The target is a VWFD domain-containing protein from a fish of the Percomorphaceae, and the sequence used here may be just one domain of it. The site is a patch of strands and neighboring loops that mixes charged, polar and hydrophobic side chains. Every statement about binding below is inferred from predicted structures, and nothing has been measured.

Target sequence: MNLRRWMLALCFFSVLGKDTCKTYGSGVIQAFTGSAFYVRSNCPFTFARFTHNRVECDITIRRGQNGLLTLIEIIINKVKTVVQNGTVLVEKKRVSLPYDHTYQHIYPYGIYTRLRSSLLPLSVTWHTVAGGLDSFWVRT

Starting antibody Fv: VH: QVQLVQSGAEVKKPGASVKVSCKAFGYTFTDYGIHWVRQAPGQGLEWVGWIIPTLGVTRYAQKFQGRVTMTRDTSISTAYMELSRLRSDDTAVYYCARFYIRWVPYLDSWGQGTMVTVSS VL: DIQMTQSPSSVSASVGDRVTIACQASQWISSMLNWYQQRPGKAPQLLIYKASNLASGVPSRFSGSGSGTDFTLTINSLQPEDFATYYCQQSYFSRQTFGGGTKLEIK

In silico complex, binder last:
């Protein structure tokens, strides 16, 4: 069983603590190491931040009061994708699916929506429901 | 210092295939993708496709889908374009050009071009 | 694939003139528009990337502007070496597209 494909989370904390968000109750995140922790609602939270083959990746999430995610921001190679309010924005412009950008493809995947990168060996998958997103994971 | 060196001119008959190589010098091959662009005599530039060497991901112009294959060998910093079922209107100069994968995919260095002539 | 429309297809001008070349995308491409110069018998060369940024070594008499669907290349005070063909290219979508080209000829 590949647990990295099941659910991925990486929480970054600044040495100075400036980027820290805390989770309470409804925001369980499973780290790459298999550790679980909670993300408190109402703060943007770094889910993953890394560089692979000199390509930067930064994924930020925000959880709403109902326990669903209200925001996912995905920055790969300086291109920002925002998943919010049942829509997908790329570089601040609403796009329709399937979306075929040079470095990333965003497409329906069963009941889910999936983003795949041309530059990084990763995919990001989420499920949109009324009021937000009820599932989200990053697979490498 | 950056240089892309392409294989030599080819003369082919209709229905044949051609494989053009593009060897990279003076930079880290895996930091850049490779576009293939052709130019028929007296005509404009036409994009054929690109490959990103790290993952081998490719994209082709719709008109070439099913006839073109782009590959690479990272151990010798070389990209390849193979075009099959050649027609007389495939006669063109074929360029490789690199693009920086970390930002905007613009073609900042071009090979010298490879003339492919398709005639009966 | 999106279409890139360049105009004019050719222009005659004299050394010292100011020339403007237009490029229009059939769909919104942000500022992901590049310009290339091709001299006769040579491979193309990058001139401008991301609509308005000059490539290394490109003279300041070249400038680019635009975003969305409408873009321009401007050459102030033409020099003899500027007589060439100019191409725009969108790099927003995975399937790239060149404009038809603009041939700049000496009057």
């Amino acid at each position: 069983m590949n647990l990295r494909r099941w659910m991925l989370a990486l929480c970054f904390f600044s040495v100075l603590g400036k980027d820290t968000c805390k989770t309470y109750g409804s925001g369980v995140i499973q780290a790459f190491t298999g550790s679980a922790f909670y993300v408190r609602s109402n703060c943007p939270f770094t889910f993953a931040r890394f560089t692979h083959n000199r390509v930067e990746c930064d994924i930020t999430i925000r959880r709403g009061q109902n326990g669903l995610l209200t925001l996912i921001e995905i920055i790969i190679n300086k291109v920002k994708t925002v998943v919010q309010n049942g829509t997908v924005l790329v570089e601040k412009k609403r796009v329709s699916l399937p979306y075929d950008h040079t470095y990333q493809h965003i497409y329906p995947y069963g009941i889910y929506t999936r983003l795949r990168s041309s530059l990084l060996p990763l995919s990001v998958t989420w499920h949109t429901v009324a009021g937000g997103l009820d599932s989200f994971w990053v697979r490498t | 210092q950056v240089q892309l060196v392409q294989s030599g001119a080819e003369v082919k008959k209709p229905g044949a295939s051609v494989k053009v190589s593009c060897k990279a010098f003076g930079y880290t091959f895996t930091d850049y993708g490779i576009h293939w662009v052709r130019q028929a005599p007296g005509q404009g530039l036409e994009w054929v496709g690109w490959i990103i060497p790290t993952l081998g991901v490719t994209r082709y112009a719709q008109k070439f889908q099913g006839r073109v294959t782009m590959t690479r060998d990272t151990s010798i910093s070389t990209a390849y374009m193979e075009l099959s079922r050649l027609r007389s209107d495939d006669t063109a100069v074929y360029y490789c050009a690199r693009f920086y994968i970390r930002w905007v995919p613009y073609l900042d260095s071009w090979g010298q071009g490879t003339m492919v002539t398709v005639s009966s | 694939d999106i279409q890139m429309t360049q105009s004019p297809s050719s222009v005659s001008a004299s050394v010292g003139d100011r020339v403007t070349i237009a490029c229009q995308a059939s769909q919104w491409i942000s500022s992901m528009l590049n310009w290339y110069q091709q001299r006769p018998g040579k491979a193309p060369q990058l001139l401008i990337y991301k609509a308005s940024n000059l490539a290394s070594g490109v003279p300041s008499r070249f400038s680019g502007s635009g975003s969305g669907t409408d873009f321009t290349l401007t050459i102030n005070s033409l020099q003899p070496e500027d007589f060439a063909t100019y191409y725009c290219q969108q790099s927003y979508f995975s399937r790239q597209t060149f404009g038809g080209g603009t041939k700049l000829e000496i009057k």

Binder residues are marked HC (heavy chain) or LC (light chain) and numbered sequentially along each chain, while residues without a chain label belong to the target. In the starting model, HC CDR2 lies against the loop from Ser118 to Pro121, HC CDR3 reaches Asn77 and Tyr103, and LC CDR3 follows the stretch from Tyr99 to Thr102. Each trial is compared with the parent, meaning the best design so far.

Trial 1, HC R102G + LC W28Y, is disfavored by the calculation. In the parent, HC Arg102 hydrogen-bonds to the backbone of Arg54 and rests against Arg54 and Asn77, despite the like charges of the arginines. LC Trp28 leans on Lys93. The variant cannot be placed reliably on the target, so its contacts offer no explanation.

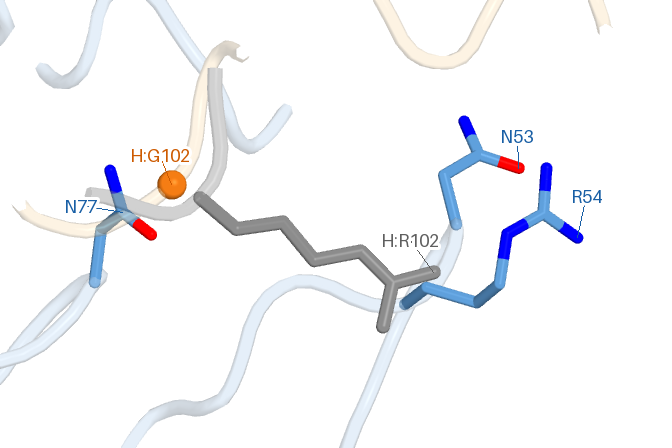
HC R102G is overlaid on the parent's pose, with the old side chain in gray, the new residue in orange, and target Asn53, Arg54 and Asn77 in blue. Here and below, any dashes link polar atoms that lie close in one sampled model; the description keeps to bonds found in a majority of the models.

Trial 2, HC D31G + HC L55D, is expected to be a far weaker binder. Glycine cannot keep HC Asp31's salt bridge to Arg54, and aspartate puts a charge where HC Leu55 meets the nonpolar Leu120 and Pro121. Either could be costly, though the variant has no dependable pose to confirm it.

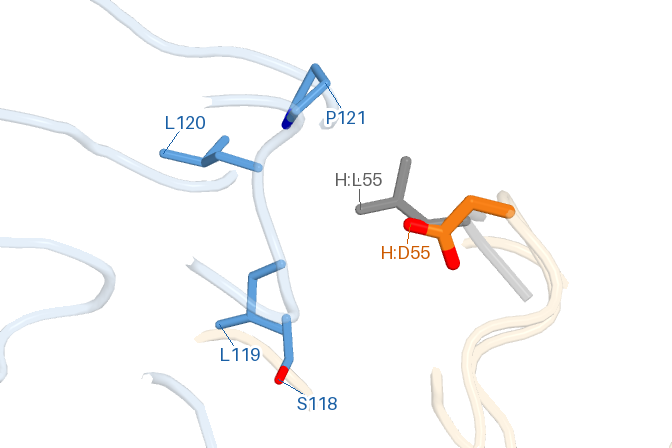
HC L55D is overlaid on the parent's pose beside target Ser118, Leu119, Leu120 and Pro121.

In trial 3, HC W103G + LC Q96H outperforms the parent in silico by a wide margin. HC Gly103 gives up the tryptophan's contact with Lys78 but keeps the backbone hydrogen bond to Tyr103. LC His96 bonds to Thr102, as the glutamine does, and elsewhere HC Leu55 gains Leu119. These modest changes hardly explain so large a gain, although shedding a bulky ring may let HC CDR3 settle more comfortably. Both swaps are carried forward.

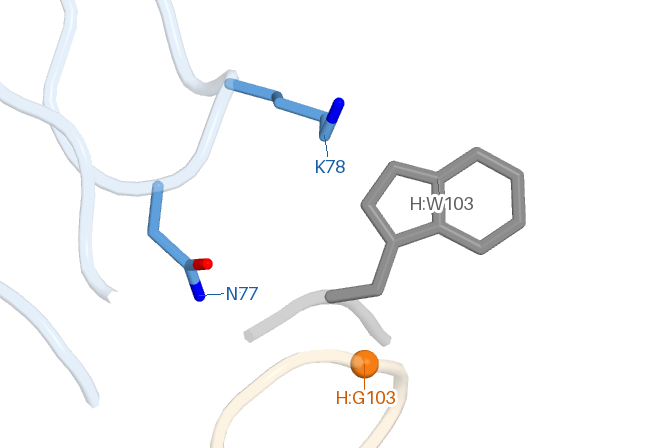
HC W103G is shown with target Asn77 and Lys78.

Trial 4 brings LC M32Y + LC Y92H, and the calculation strongly favors it. LC Met32 has no consistent partner, whereas tyrosine lies against Glu91 and His101 and hydrogen-bonds to both. LC Tyr92 only grazes the target in this parent, but histidine bonds to Tyr99, touches His101 and pairs backbones with Thr102. The neighboring LC Ser91 and LC Phe93 gain backbone bonds to Thr102, while some HC packing on Thr102 and Tyr103 goes. A closer polar fit of the light chain probably accounts for the gain, and the pair becomes part of the parent.

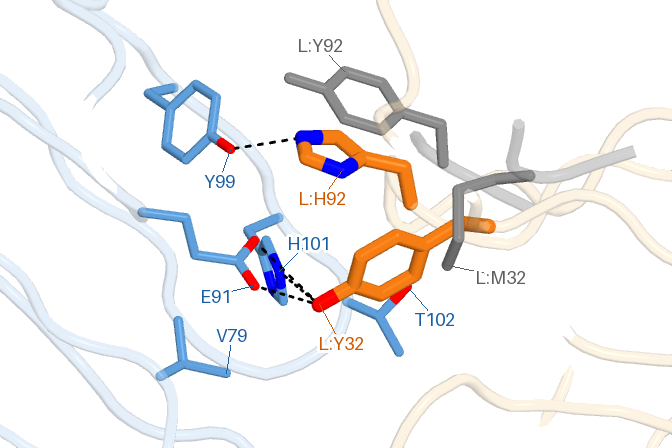
LC M32Y + LC Y92H appears with target Glu91, Tyr99, His101 and Thr102.

With HC G103L + LC H96F, trial 5 underperforms badly in silico. HC Leu103 keeps the backbone bond to Tyr103, but its side chain finds no partner. LC Phe96 touches Thr102 without the histidine's hydrogen bond, since a phenyl ring has no polar atom to offer. LC Tyr32 also loses its bond to His101. Added bulk and lost bonds may both contribute.

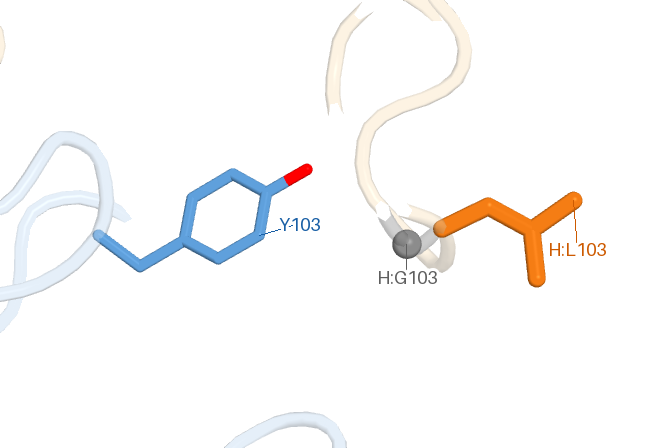
HC G103L is drawn beside target Tyr103.

Trial 6, HC R59L + LC S94G, is strongly disfavored by the calculation. Both swaps take a partner from Asp100: the HC Arg59 salt bridge disappears, as does the side-chain hydrogen bond from LC Ser94. Backbone pairing survives at LC Gly94, but the carboxylate is probably left poorly satisfied.

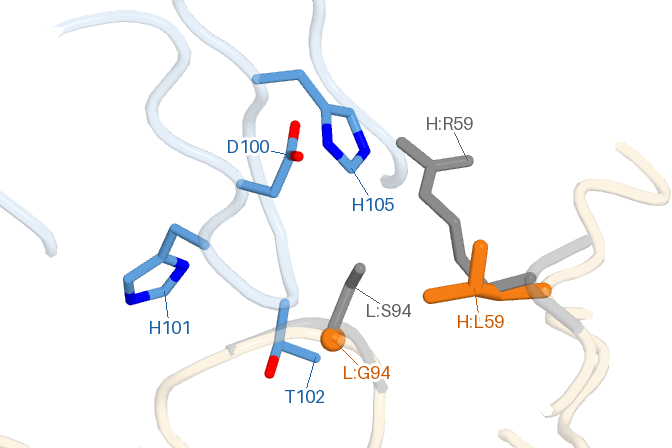
HC R59L + LC S94G is shown with target Asp100, His101, Thr102 and His105.

In trial 7, LC Y32R + LC F93K is expected to give a much weaker binder. LC Arg32 forms a salt bridge with Glu91 but lacks the tyrosine's contacts with His101. LC Lys93 only brushes the target, where phenylalanine covers Tyr99 and bonds through its backbone to Thr102. The bonds from LC Ser91 to Thr102 and LC His92 to Tyr99 also go. A new charge pair apparently cannot make up for this disrupted network.

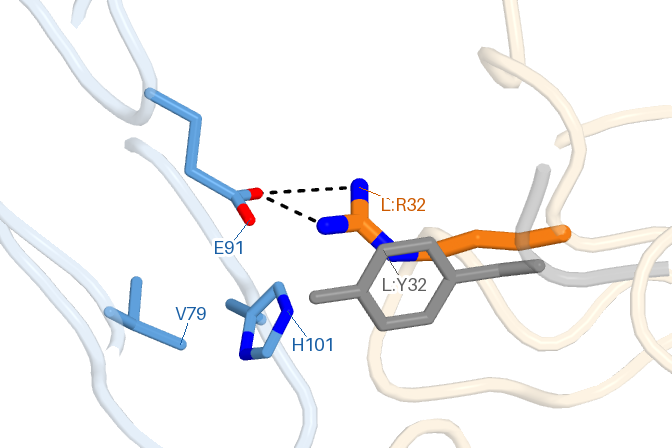
LC Y32R appears with target Val79, Glu91 and His101.

Trial 8 pairs HC D31Q + HC P105Q and greatly underperforms the parent in silico. Neutral HC Gln31 still touches Arg54 but cannot form the salt bridge. HC Gln105 meets Thr102 and Tyr103 just as proline does, so any cost there may come from a less rigid loop. The LC Tyr32 bond to His101 is lost as well.

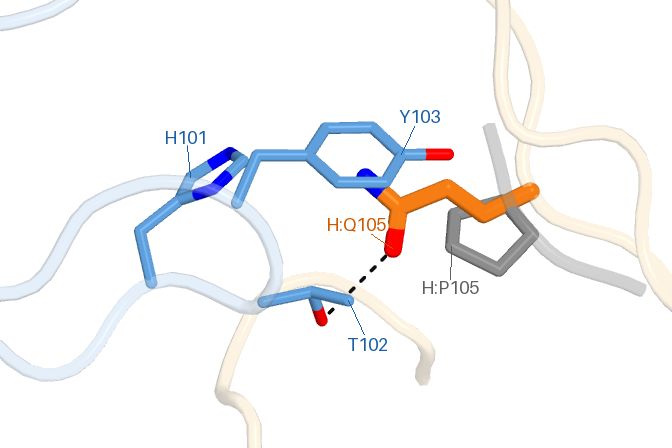
HC P105Q is drawn with target His101, Thr102 and Tyr103.

Trial 9, LC H92Y + LC F93Y, is expected to be a weaker binder. Tyrosine at LC 92 keeps the histidine's hydrogen bonds and adds contact with Tyr99, while LC Tyr93 loses the phenylalanine's contact with that ring. The larger side chains may compete for room, but the contacts do not clearly explain the result.

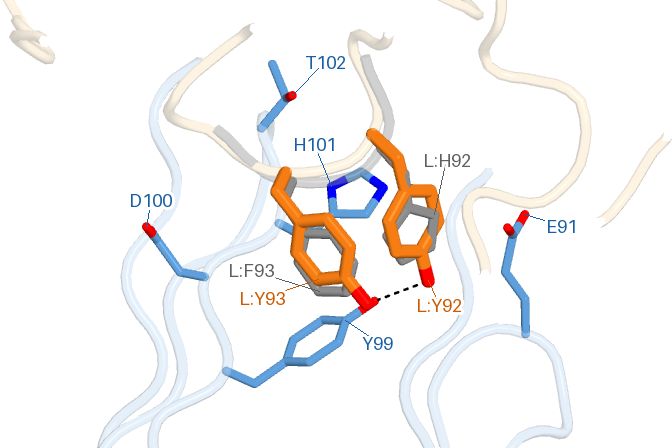
LC H92Y + LC F93Y is shown with target Tyr99, Asp100, His101 and Thr102.

Trial 10 carries LC W28Y + LC S94G, which the calculation heavily disfavors. Tyrosine takes over the tryptophan's contact with Lys93. Glycine again removes the serine's side-chain bond to Asp100, and LC Tyr32 stops bonding to His101. Taken with trial 6, this points toward the missing hydroxyl, though neither trial isolates it.

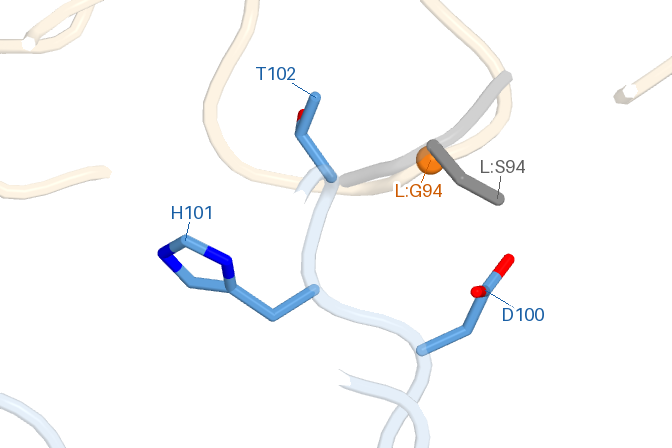
LC S94G appears beside target Asp100, His101 and Thr102.

In trial 11, HC L55Q + HC G103N underperforms in silico. HC Gln55 keeps Leu120 and Pro121 but loses Leu119, and its amide is probably a poorer match than leucine for this greasy loop. HC Asn103 makes only the backbone bond to Tyr103 that glycine already supplies.

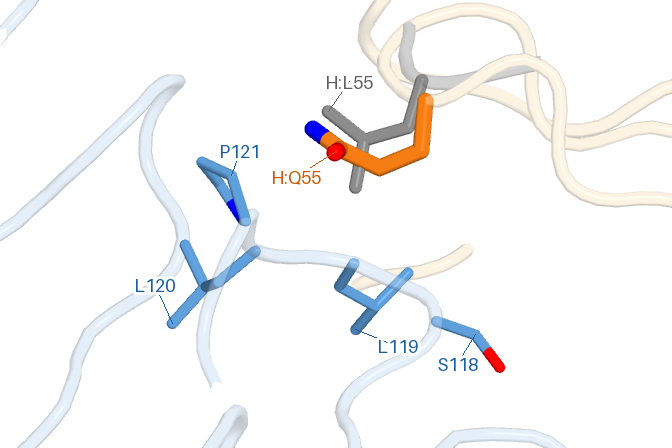
HC L55Q is drawn with target Ser118, Leu119, Leu120 and Pro121.

Trial 12, HC L55P + HC R59G, is disfavored by the calculation. The compact proline touches Ser118 and Leu119 but falls short of Leu120 and Pro121, and glycine abandons the salt bridge to Asp100. Reduced hydrophobic cover and the missing charge pair are both plausible causes.

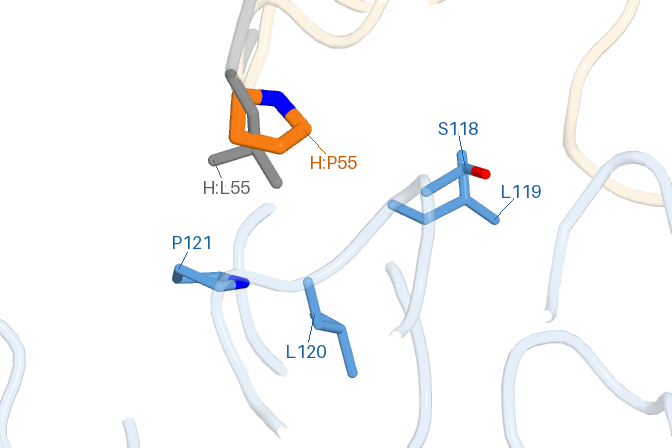
HC L55P is shown with the target loop from Ser118 to Pro121.

From HC G103Q + LC S91G in trial 13, a weaker binder is expected. LC Gly91 preserves the serine's backbone bond to Thr102. HC Gln103 loses the backbone bond to Tyr103 and merely skims that residue, Asn77 and Lys78, which suggests that a side chain fits awkwardly here.

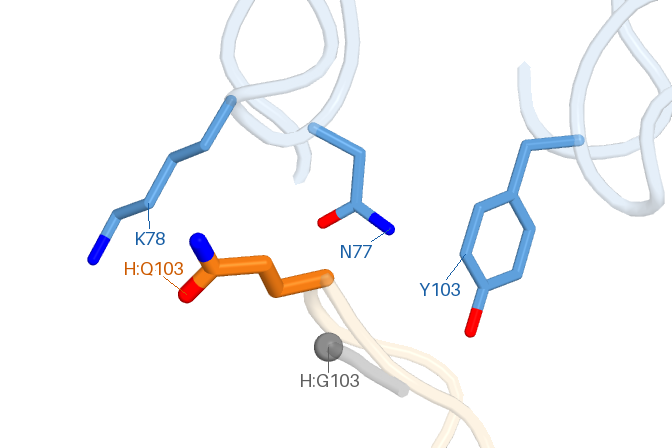
HC G103Q appears with target Asn77, Lys78 and Tyr103.

Trial 14, HC V57T + HC I101V, comes out about level in silico. HC Thr57 keeps the valine's contact with Ser118 and adds a hydrogen bond to its backbone. The shorter HC Val101 loses Leu119, but keeps the backbone bond to Asn77 and gains another to Tyr103. The gains and the loss may cancel, and the parent stays.

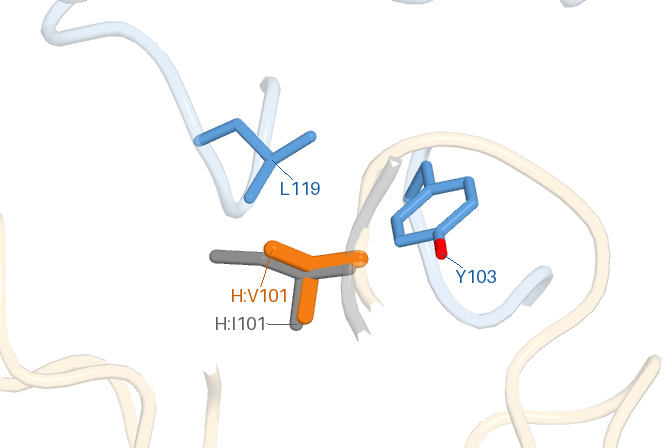
HC I101V is drawn with target Tyr103 and Leu119.

In trial 15, HC R102Q + LC Y32I is expected to be a far weaker binder. HC Gln102 removes the like charge near Arg54, but also the bond that arginine makes to the Asn53 backbone in this parent. LC Ile32, with neither ring nor hydroxyl, loses both Glu91 and His101, and LC His92 slips off His101 too. The light-chain losses look like the more probable cause.

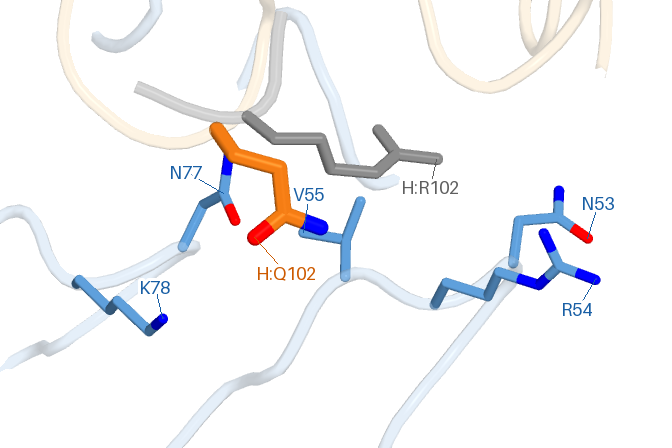
HC R102Q is shown with target Asn53, Arg54, Asn77 and Lys78.

Trial 16, HC T54Q + LC S94L, underperforms by a large margin in silico. HC Gln54 touches Asn53 as threonine does. LC Leu94 keeps the backbone pairing with Asp100 but offers it hydrocarbon in place of a hydroxyl. The HC Arg59 salt bridge and the HC Val57 contact with Ser118 also vanish. Once more, depriving Asp100 of polar partners seems costly.

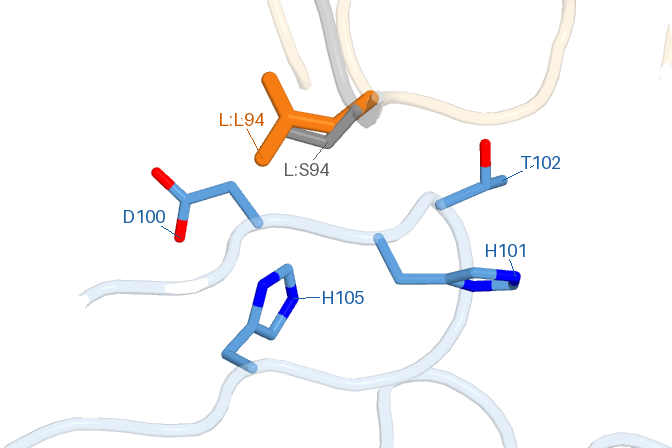
LC S94L appears with target Asp100, His101, Thr102 and His105.

Trial 17 applies HC R102G + LC W28Y to the current parent, and the calculation is essentially indifferent. LC Tyr28 still rests on Lys93. HC Gly102 loses the bond to Asn53 but also the like charge near Arg54, while HC Ile101 gains contact with Tyr103. The parent is kept. The same pair is disfavored in trial 1, so the improved interface may now absorb it.

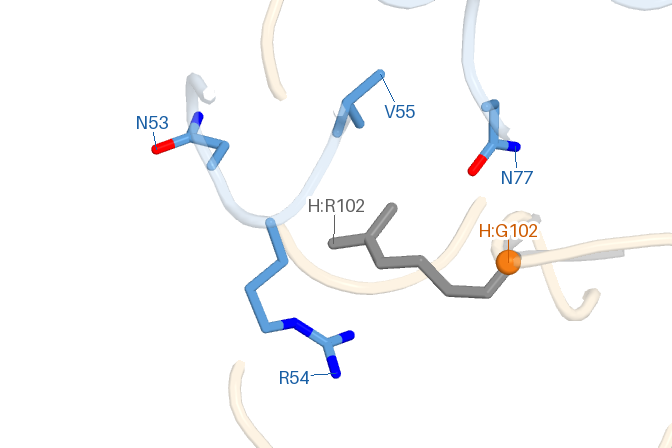
HC R102G is drawn with target Asn53, Arg54, Val55 and Asn77.

The best design of the series is that of trial 4, carrying HC W103G + LC M32Y + LC Y92H + LC Q96H. It far outperforms the start in silico, and its interface is predicted with confidence.

Final sequence: VH: QVQLVQSGAEVKKPGASVKVSCKAFGYTFTDYGIHWVRQAPGQGLEWVGWIIPTLGVTRYAQKFQGRVTMTRDTSISTAYMELSRLRSDDTAVYYCARFYIRGVPYLDSWGQGTMVTVSS VL: DIQMTQSPSSVSASVGDRVTIACQASQWISSYLNWYQQRPGKAPQLLIYKASNLASGVPSRFSGSGSGTDFTLTINSLQPEDFATYYCQQSHFSRHTFGGGTKLEIK

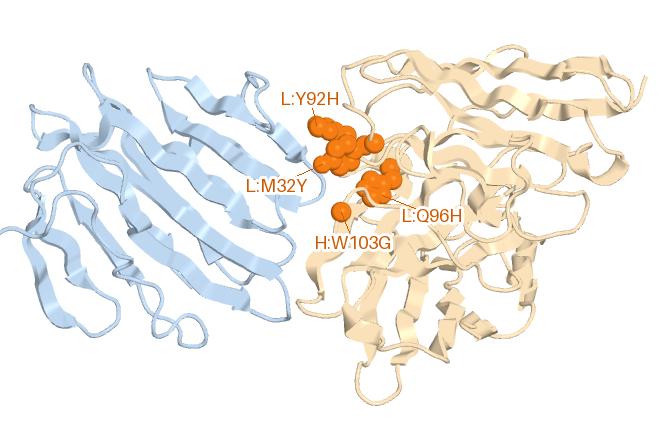
The whole final complex shows the target in pale blue and the binder in pale orange, with side chains that differ from the start as orange spheres.

The predictions favor a binder that grips the stretch from Tyr99 to Tyr103 with backbone hydrogen bonds and well-placed polar side chains. Because the swaps come in pairs, each preference for a single position is an inference. Asp100 is best served by a positive charge at HC 59 and a small hydroxyl side chain at LC 94. Glu91 and His101 suit tyrosine at LC 32, while Tyr99 and Thr102 suit histidines at LC 92 and LC 96 alongside LC Phe93. The preferred heavy chain has glycine at HC 103, proline at HC 105, leucine at HC 55 over Leu119 to Pro121, and an acid at HC 31 facing Arg54.

In this setting the calculation tolerates the conservative swaps tried at HC 57, HC 101 and LC 28, as well as glycine at HC 102. It disfavors designs that strip Asp100 of its partners, add bulk at HC 103, put a polar residue or proline at HC 55, remove the ring at LC 32, or leave LC 96 unable to hydrogen-bond.